Redesigning a minibinder against a PqqD family protein

The target is a PqqD family protein from Hyphomicrobiales: MSENEVNLSCCLELASKVTLKAMGESEGGVLLKLDSGEMYTVNDTTVAFLETLDGKTTLSDAVGRLHGIFDVDREILESDLTSIAGELLDQKLIRIA

The starting binder is: RNFTLEIWRLDYEQEEVDGEIYFTLYLQDPNGVVRVLDFTIPAPKLTAEDILENVVEALKKAR

This is the structural model for those sequences.
Amino acid sequence: MSENEVNLSCCLELASKVTLKAMGESEGGVLLKLDSGEMYTVNDTTVAFLETLDGKTTLSDAVGRLHGIFDVDREILESDLTSIAGELLDQKLIRIA
Amino acid sequence: RNFTLEIWRLDYEQEEVDGEIYFTLYLQDPNGVVRVLDFTIPAPKLTAEDILENVVEALKKAR
């Protein structure tokens, strides 16, 4: 049983002490956790996902937006986005709004 | 197409000397070659935004 209760109706956002800086179109980005000083790199697809997370957009809406941009099976995209959202929640890089 | 979502830790070291912060970033390209990127930030400007802007600028220059 997953400890994170991520589902398609969740609204997500970056955690309050986490900042994302995109490096430009198709270039990926950098995340900084202010509380620990930890930094992470993310690829361009992950930046695109993170940029949909505004606390008002559901995960289902994010799937729809990314499906319109990337050539990927929708069921795969749903599974992958749900999985990475769970990982990001575990790392306290995002939160449920 | 192969759709991937990737997140990995960015390794770095920092040291404060005489009011400046020396950063060393350890960058790994797709071939596994590690590059070292050094730069300096004035210590009084150390906000999260300042750190990120400097790191991003250094990464862009290394490209």
């Amino acid at each position: 049983m997953s400890e994170n209760e991520v589902n398609l109706s969740c609204c997500l956002e970056l955690a309050s002490k986490v900042t994302l800086k995109a490096m430009g179109e198709s270039e990926g980005g950098v995340l900084l956790k202010l509380d620990s000083g930890e930094m992470y790199t993310v690829n361009d697809t992950t930046v695109a996902f993170l940029e949909t997370l505004d606390g008002k957009t559901t995960l289902s809406d994010a799937v729809g937006r990314l499906h319109g941009i990337f050539d990927v099976d929708r069921e795969i995209l749903e599974s992958d986005l749900t999985s990475i959202a769970g990982e990001l929640l575990d790392q306290k890089l995002i939160r449920i709004a | 197409r192969n759709f991937t979502l990737e997140i990995w830790r960015l390794d770095y070291e920092q040291e404060e000397v005489d009011g400046e912060i020396y950063f060393t970033l350890y960058l790994q390209d797709p071939n596994g070659v590690v590059r070292v990127l050094d730069f300096t930030i004035p210590a009084p400007k150390l906000t999260a935004e300042d750190i990120l802007e400097n790191v991003v600028e250094a990464l862009k220059k290394a490209r």

Every structure here is computed, and every effect on binding comes from calculation rather than experiment.

Q: Round 1 takes the starting binder as the template, meaning the best design so far. Its strand residue L25 only grazes target M39. Is the binder predicted to bind better with L25->I?

A: No, worse. I25 keeps no lasting contact with the target. Losing so faint a touch hardly explains the result, though isoleucine's different branching may disturb the binder's own packing. The template stays.

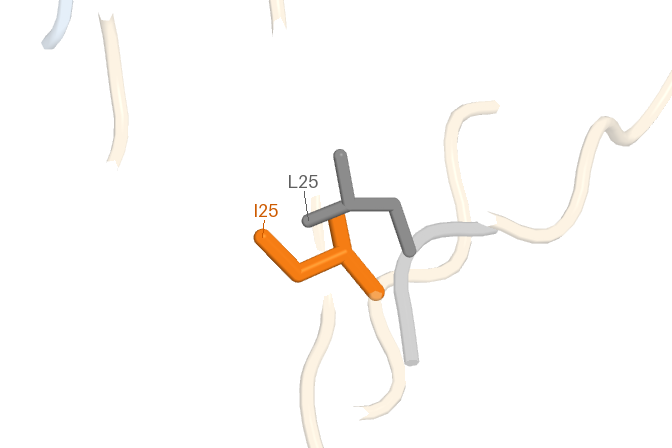
L25->I, with no target residue near enough to draw; close-ups show the old side chain in gray, the new one in orange and target residues in blue. Dashes in these pictures mark polar contacts in a single prediction; the text counts only contacts that most of the models share.

Q: In round 2, binder V55 sits in the helix and rests against target M39. Before V55->Y goes on the order sheet, is it expected to hurt binding?

A: Yes, predicted binding suffers badly. The variant cannot be placed on the target with confidence, so its contacts are unknown. A space that suits valine probably has no room for a tyrosine ring. V55 is kept.

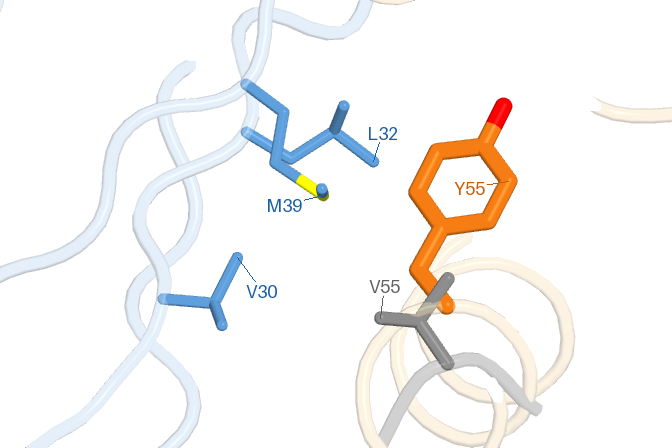
V55->Y, shown with target V30, L32 and M39.

Q: Round 3 combines F3->K, I7->R, R9->E and Y12->F. Binder F3 lies against target T45, F70, V72 and L77, and I7 against target Y40 and V42. Binder R9 forms a salt bridge with target E38 and touches Y40, while binder Y12 hydrogen-bonds to the backbone of target G37 and touches M39. Is predicted binding worse or better?

A: Worse. K3, E9 and F12 have no stable target contacts, although R7 takes over the bridge to target E38 and still touches Y40. The binder shifts, losing its T4 backbone bond to target N43 and its R63 bridge to target E27. Giving up a hydrophobic anchor, a complementary charge and a bonding hydroxyl could each contribute, but their effects cannot be separated. None of these replacements is kept.

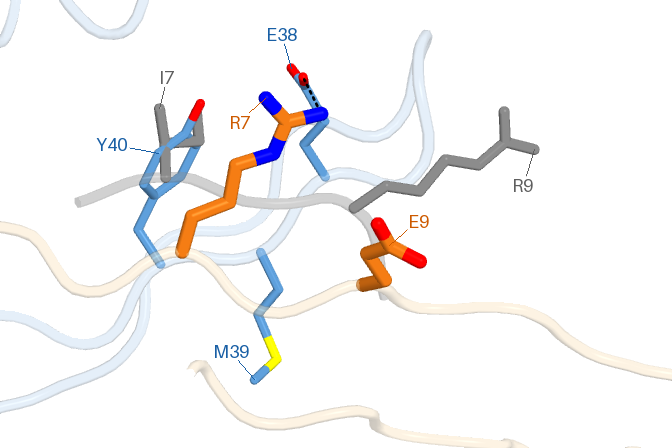
I7->R and R9->E near target E38, M39 and Y40, with the old binder laid onto the new pose.

Q: Round 4 turns to R1, at the binder's tip, which brushes target T45, F70 and D71. Does R1->S hurt modelled binding?

A: No, it is essentially unchanged. S1 grazes target D80, and binder F3 gains contact with target L66. The arginine seems to contribute little in this template, which stays as it is.

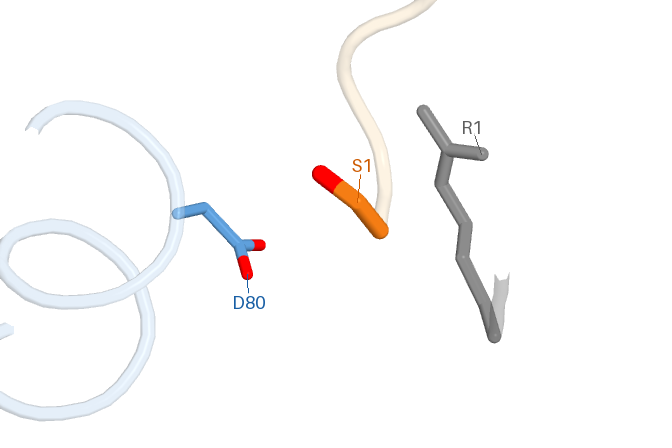
R1->S near target D80, with the old binder laid onto the new pose.

Q: In round 5, binder I7, in the first strand, nestles against target Y40 and V42. Would you classify I7->M as affinity-enhancing, affinity-reducing or neutral in the prediction?

A: Neutral. M7 still touches target Y40 and trades V42 for E38. A flexible hydrophobic chain apparently serves about as well as a branched one. The template keeps I7.

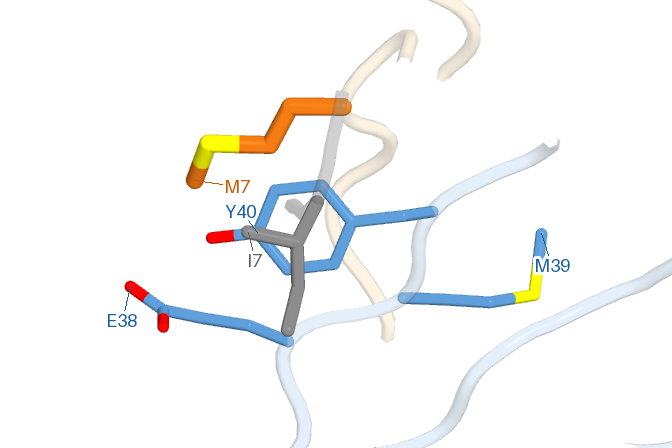
I7->M near target E38, M39 and Y40, with the old binder laid onto the new pose.

Q: Round 6 brings R1->K, E6->Y, R9->Y and L10->F. Binder R1 has only its glancing contacts. Binder E6 touches target N43 and bonds through its backbone to N43 and T46. Binder R9 pairs with target E38 and touches Y40, and binder L10 bonds backbone to backbone with target M39 while touching M39, Y40 and T41. Is this variant worth synthesizing for tighter binding?

A: No, it is predicted to bind worse. K1 touches target D71, and F10 preserves the leucine's contacts. Y6 touches target N43 without the backbone bonds, and Y9 lies against target E38 and Y40 without a salt bridge. The lost polar interactions are plausible causes, but no single replacement can be blamed. The template stays.

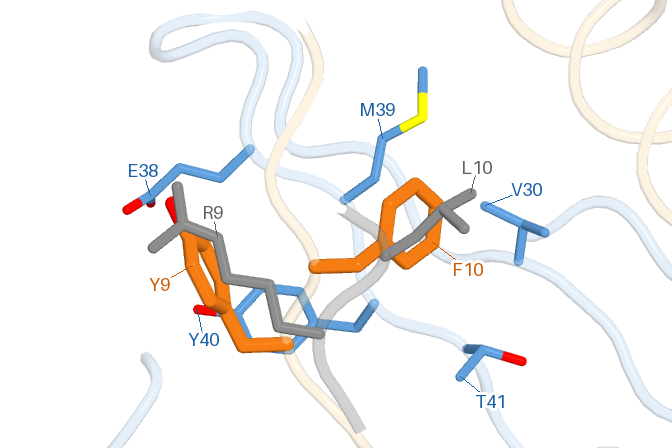
L10->F and R9->Y, shown with target V30, E38, M39, Y40 and T41.

Q: In round 7, the binder's loop residue L5 sits among target T45, T46, D80, L81 and I84, all in helices. Does L5->F give better predicted binding?

A: Yes, better. F5 reaches target L77 and keeps the leucine's partners except T46, while binder R1 gains a salt bridge to target D80. The larger ring probably fills this mostly hydrophobic hollow more completely. This variant becomes the template.

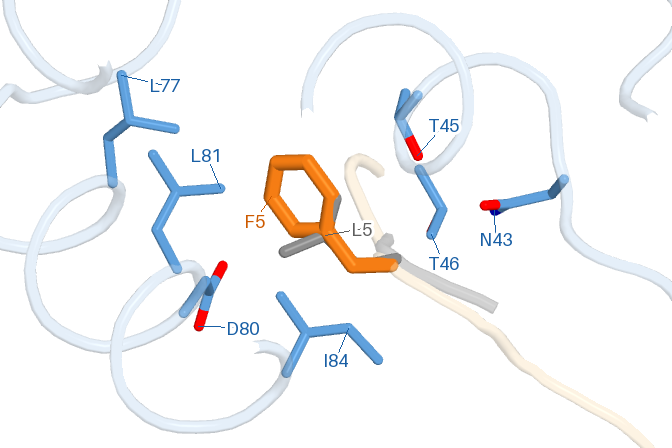
L5->F among target N43, T45, T46, L77, D80, L81 and I84.

Q: Round 8 returns to binder I7 and its contacts with target Y40 and V42. Before I7->D is ordered, is it expected to hurt binding?

A: Yes, predicted binding falls sharply, and no reliable bound arrangement emerges. Methionine was tolerated here, but aspartate likely pays heavily for putting a charge against a hydrophobic surface, with acidic target E87 nearby. I7 is kept.

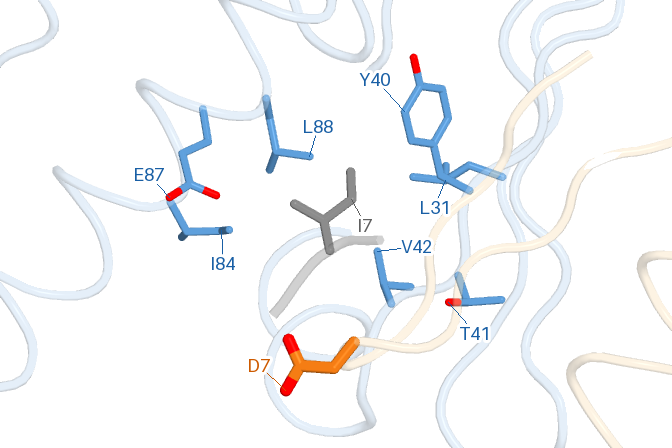
I7->D laid onto the earlier design's pose, near target Y40, V42, I84, E87 and L88.

Q: In round 9, binder L10 bonds to the backbone of target M39 and leans on M39 and T41. Is modelled binding worse or better with L10->A?

A: Worse. A10 retains the backbone bond and touches target M39, but no longer reaches T41. Elsewhere, binder F5 gains target T46 and L66, and binder I7 gains target E87. Those gains do not rescue it, which suggests that the leucine's packing matters beyond its backbone bond. The template stays.

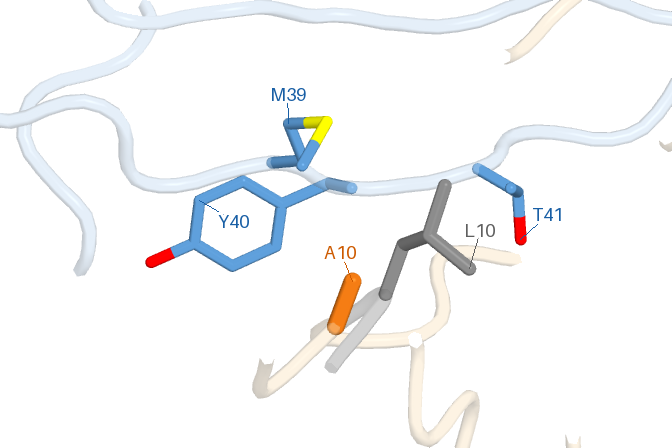
L10->A beside target M39, Y40 and T41.

Q: By round 10, binder R1 touches target I76 and forms a salt bridge with target D80. Does R1->L hurt predicted binding?

A: Yes, it does. L1 moves onto target T45, F70 and V72, and the binder shifts. Binder N2 gains backbone bonds to target N43 and T45, and binder F3 gains target T46. However, F3 loses target F70, and binder T4 and F5 lose their links to target T45. Serine was harmless before the bridge existed, so the cost may come from losing that bridge or from leucine displacing its neighbors. R1 is kept.

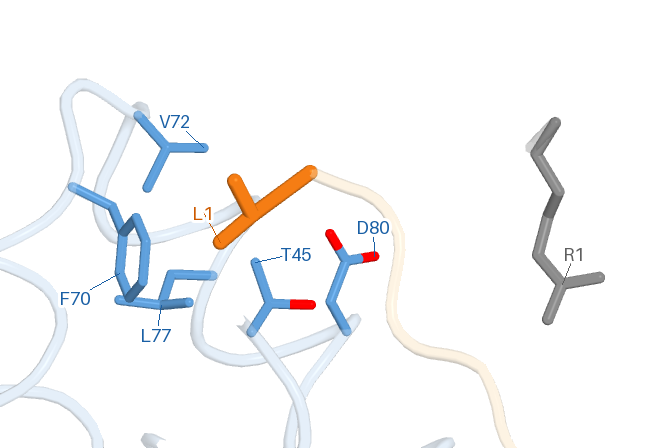
R1->L near target T45, F70, V72, L77 and D80, with the old binder laid onto the new pose.

Q: Round 11 combines E6->L, R9->E, L10->T and L59->V. Binder E6 touches target N43, with backbone bonds to N43 and T46, and binder R9 now just rests on target Y40. Binder L10 holds target M39 and T41 as before, and binder L59, in the helix, touches target M23. Is the predicted effect affinity-enhancing, affinity-reducing or neutral?

A: Affinity-reducing. L6 and V59 preserve their predecessors' contacts. T10 keeps its hold on target M39, touches Y40 and hydrogen-bonds to T41, while binder I7 and W8 gain packing on target I84 and T41, respectively. E9 still touches target Y40 but puts a negative charge near E38. Repulsion there, or the smaller side chain at binder position 10, may be responsible, though neither is isolated here. The template stays.

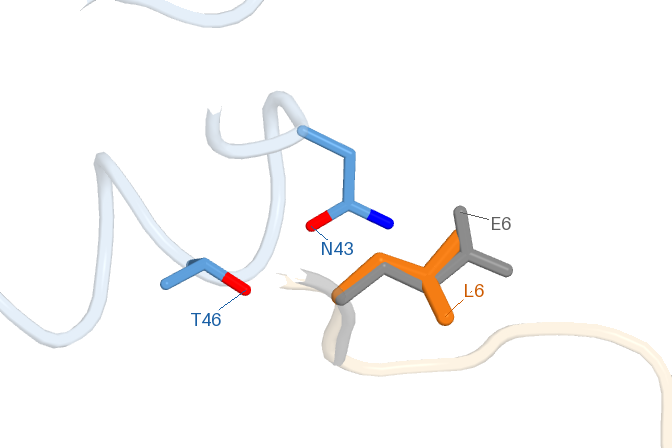
E6->L beside target N43 and T46.

Q: In round 12, binder E53, in the helix, makes only faint contact with target K21. Is E53->Y worth making if the goal is tighter binding?

A: No, the prediction is weaker binding. Y53 finds no lasting partner, and binder K60 loses its hydrogen bond to the backbone of target M23, although binder W8 gains packing on target T41. The glutamate may offer a useful attraction to the lysine even without close contact. E53 is kept.

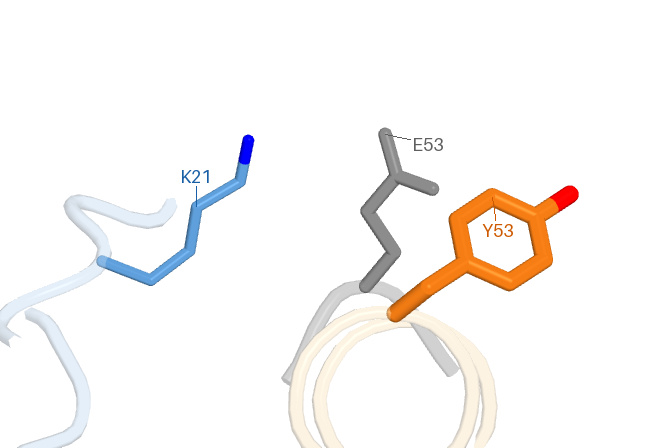
E53->Y near target K21.

Q: In round 13, the binder's strand residue W8 bonds backbone to backbone with target T41, and its ring has no steady target contact. Is the binder predicted to bind better with W8->R?

A: Yes, better. R8 keeps that bond and adds no contact of its own. Binder F5 gains target T46 and L66, and binder I7 gains target E87, but the same gains accompanied the weaker L10->A variant, so the contacts do not explain the result. Arginine may simply suit an exposed position on an acidic target. This variant becomes the template.

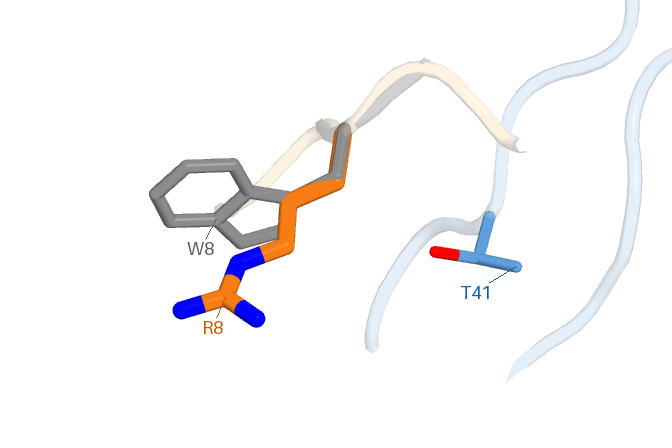
W8->R beside target T41.

Q: Round 14 brings T4->H, E6->S, I7->V and P44->A. Binder T4 makes backbone bonds to target N43 and T45, and binder E6 touches target N43 with backbone bonds to N43 and T46. Binder I7 lies against target Y40, V42, I84 and E87, while the binder's loop residue P44 has no stable target contact. Before this set is ordered, is it expected to hurt binding?

A: No, it is predicted to help. H4 keeps the backbone bonds and adds a hydrogen bond to target N43. S6 preserves the glutamate's contacts, V7 adds target L88 to the isoleucine's, and A44 stays out of contact. The added bond, snugger seating of valine or removal of a negative charge could each help, but the credit belongs to the group. The whole set enters the template.

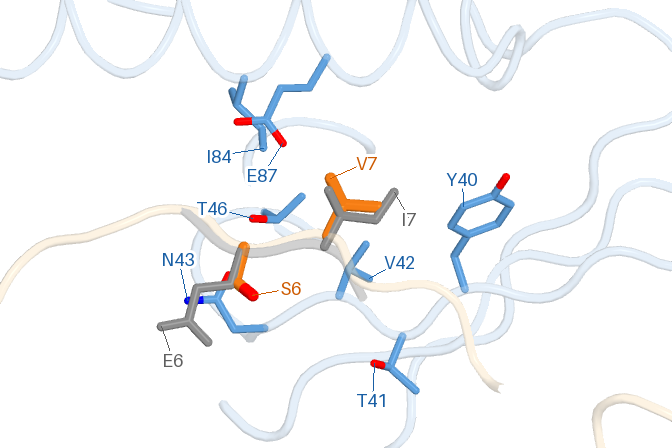
I7->V and E6->S, shown with target Y40, T41, V42, N43, T46, I84 and E87.

Q: In round 15, binder V56, in the helix, rests on target K21 and M23. Is predicted binding worse or better with V56->A?

A: Neither; it is about the same. A56 touches both residues too, so valine's extra bulk seems dispensable. The template keeps V56.

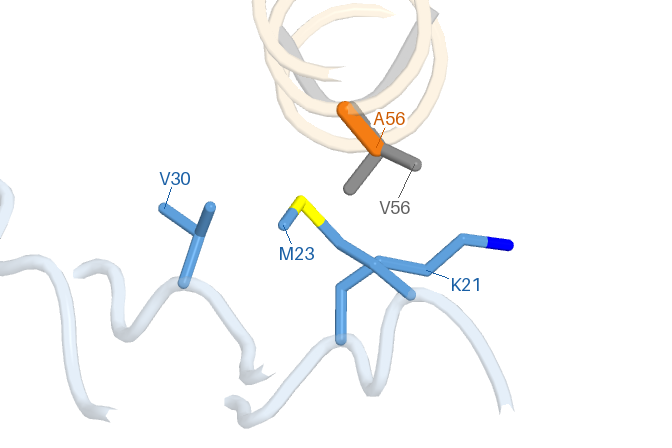
V56->A near target K21, M23 and V30.

Q: In round 16, binder A48, early in the helix, touches target L34. Does A48->P hurt computed binding?

A: No, it is essentially unchanged. P48 still touches target L34. Proline is often tolerated in a helix's first turn, which may explain why it costs nothing apparent. The template keeps A48.

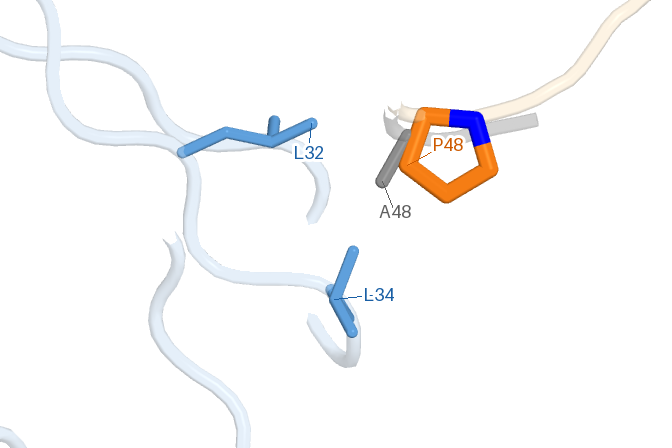
A48->P near target L32 and L34.

The best design is the template from round 14, carrying T4->H, L5->F, E6->S, I7->V, W8->R and P44->A. It is predicted to bind far better than the starting binder, with a confidently modelled interface.

Its sequence is: RNFHFSVRRLDYEQEEVDGEIYFTLYLQDPNGVVRVLDFTIPAAKLTAEDILENVVEALKKAR

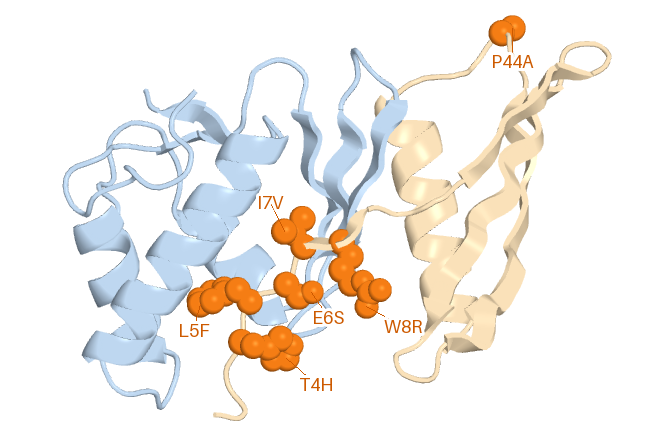
The final complex, with the target pale blue, the binder pale orange and the side chains that differ from the start as orange spheres.

For this target, the predictions favor a binder whose backbone bonds along target M39, T41 and N43 and on to T45 and T46, anchored by hydrophobic side chains. Phenylalanine suits binder position 5, among target L66, L77, L81 and I84, beside binder F3 on target F70 and V72. Position 7 wants a hydrophobic residue such as valine or isoleucine against target Y40 and V42, and position 10 prefers leucine to alanine. Arginine beats tryptophan at position 8. Histidine at 4 and serine at 6 are supported only as part of a group.

The binder's helix covers target K21, M23, V30, L32 and M39 using I51, L52, V55, V56 and L59. It tolerates alanine at 56 and proline at 48, but position 55 appears to need something compact.

Above all, the predictions argue against aspartate at binder position 7 and tyrosine at 55. They also disfavor leucine at 1, isoleucine at 25 and tyrosine at 53 and, less certainly, a negative charge at 9 facing target E38.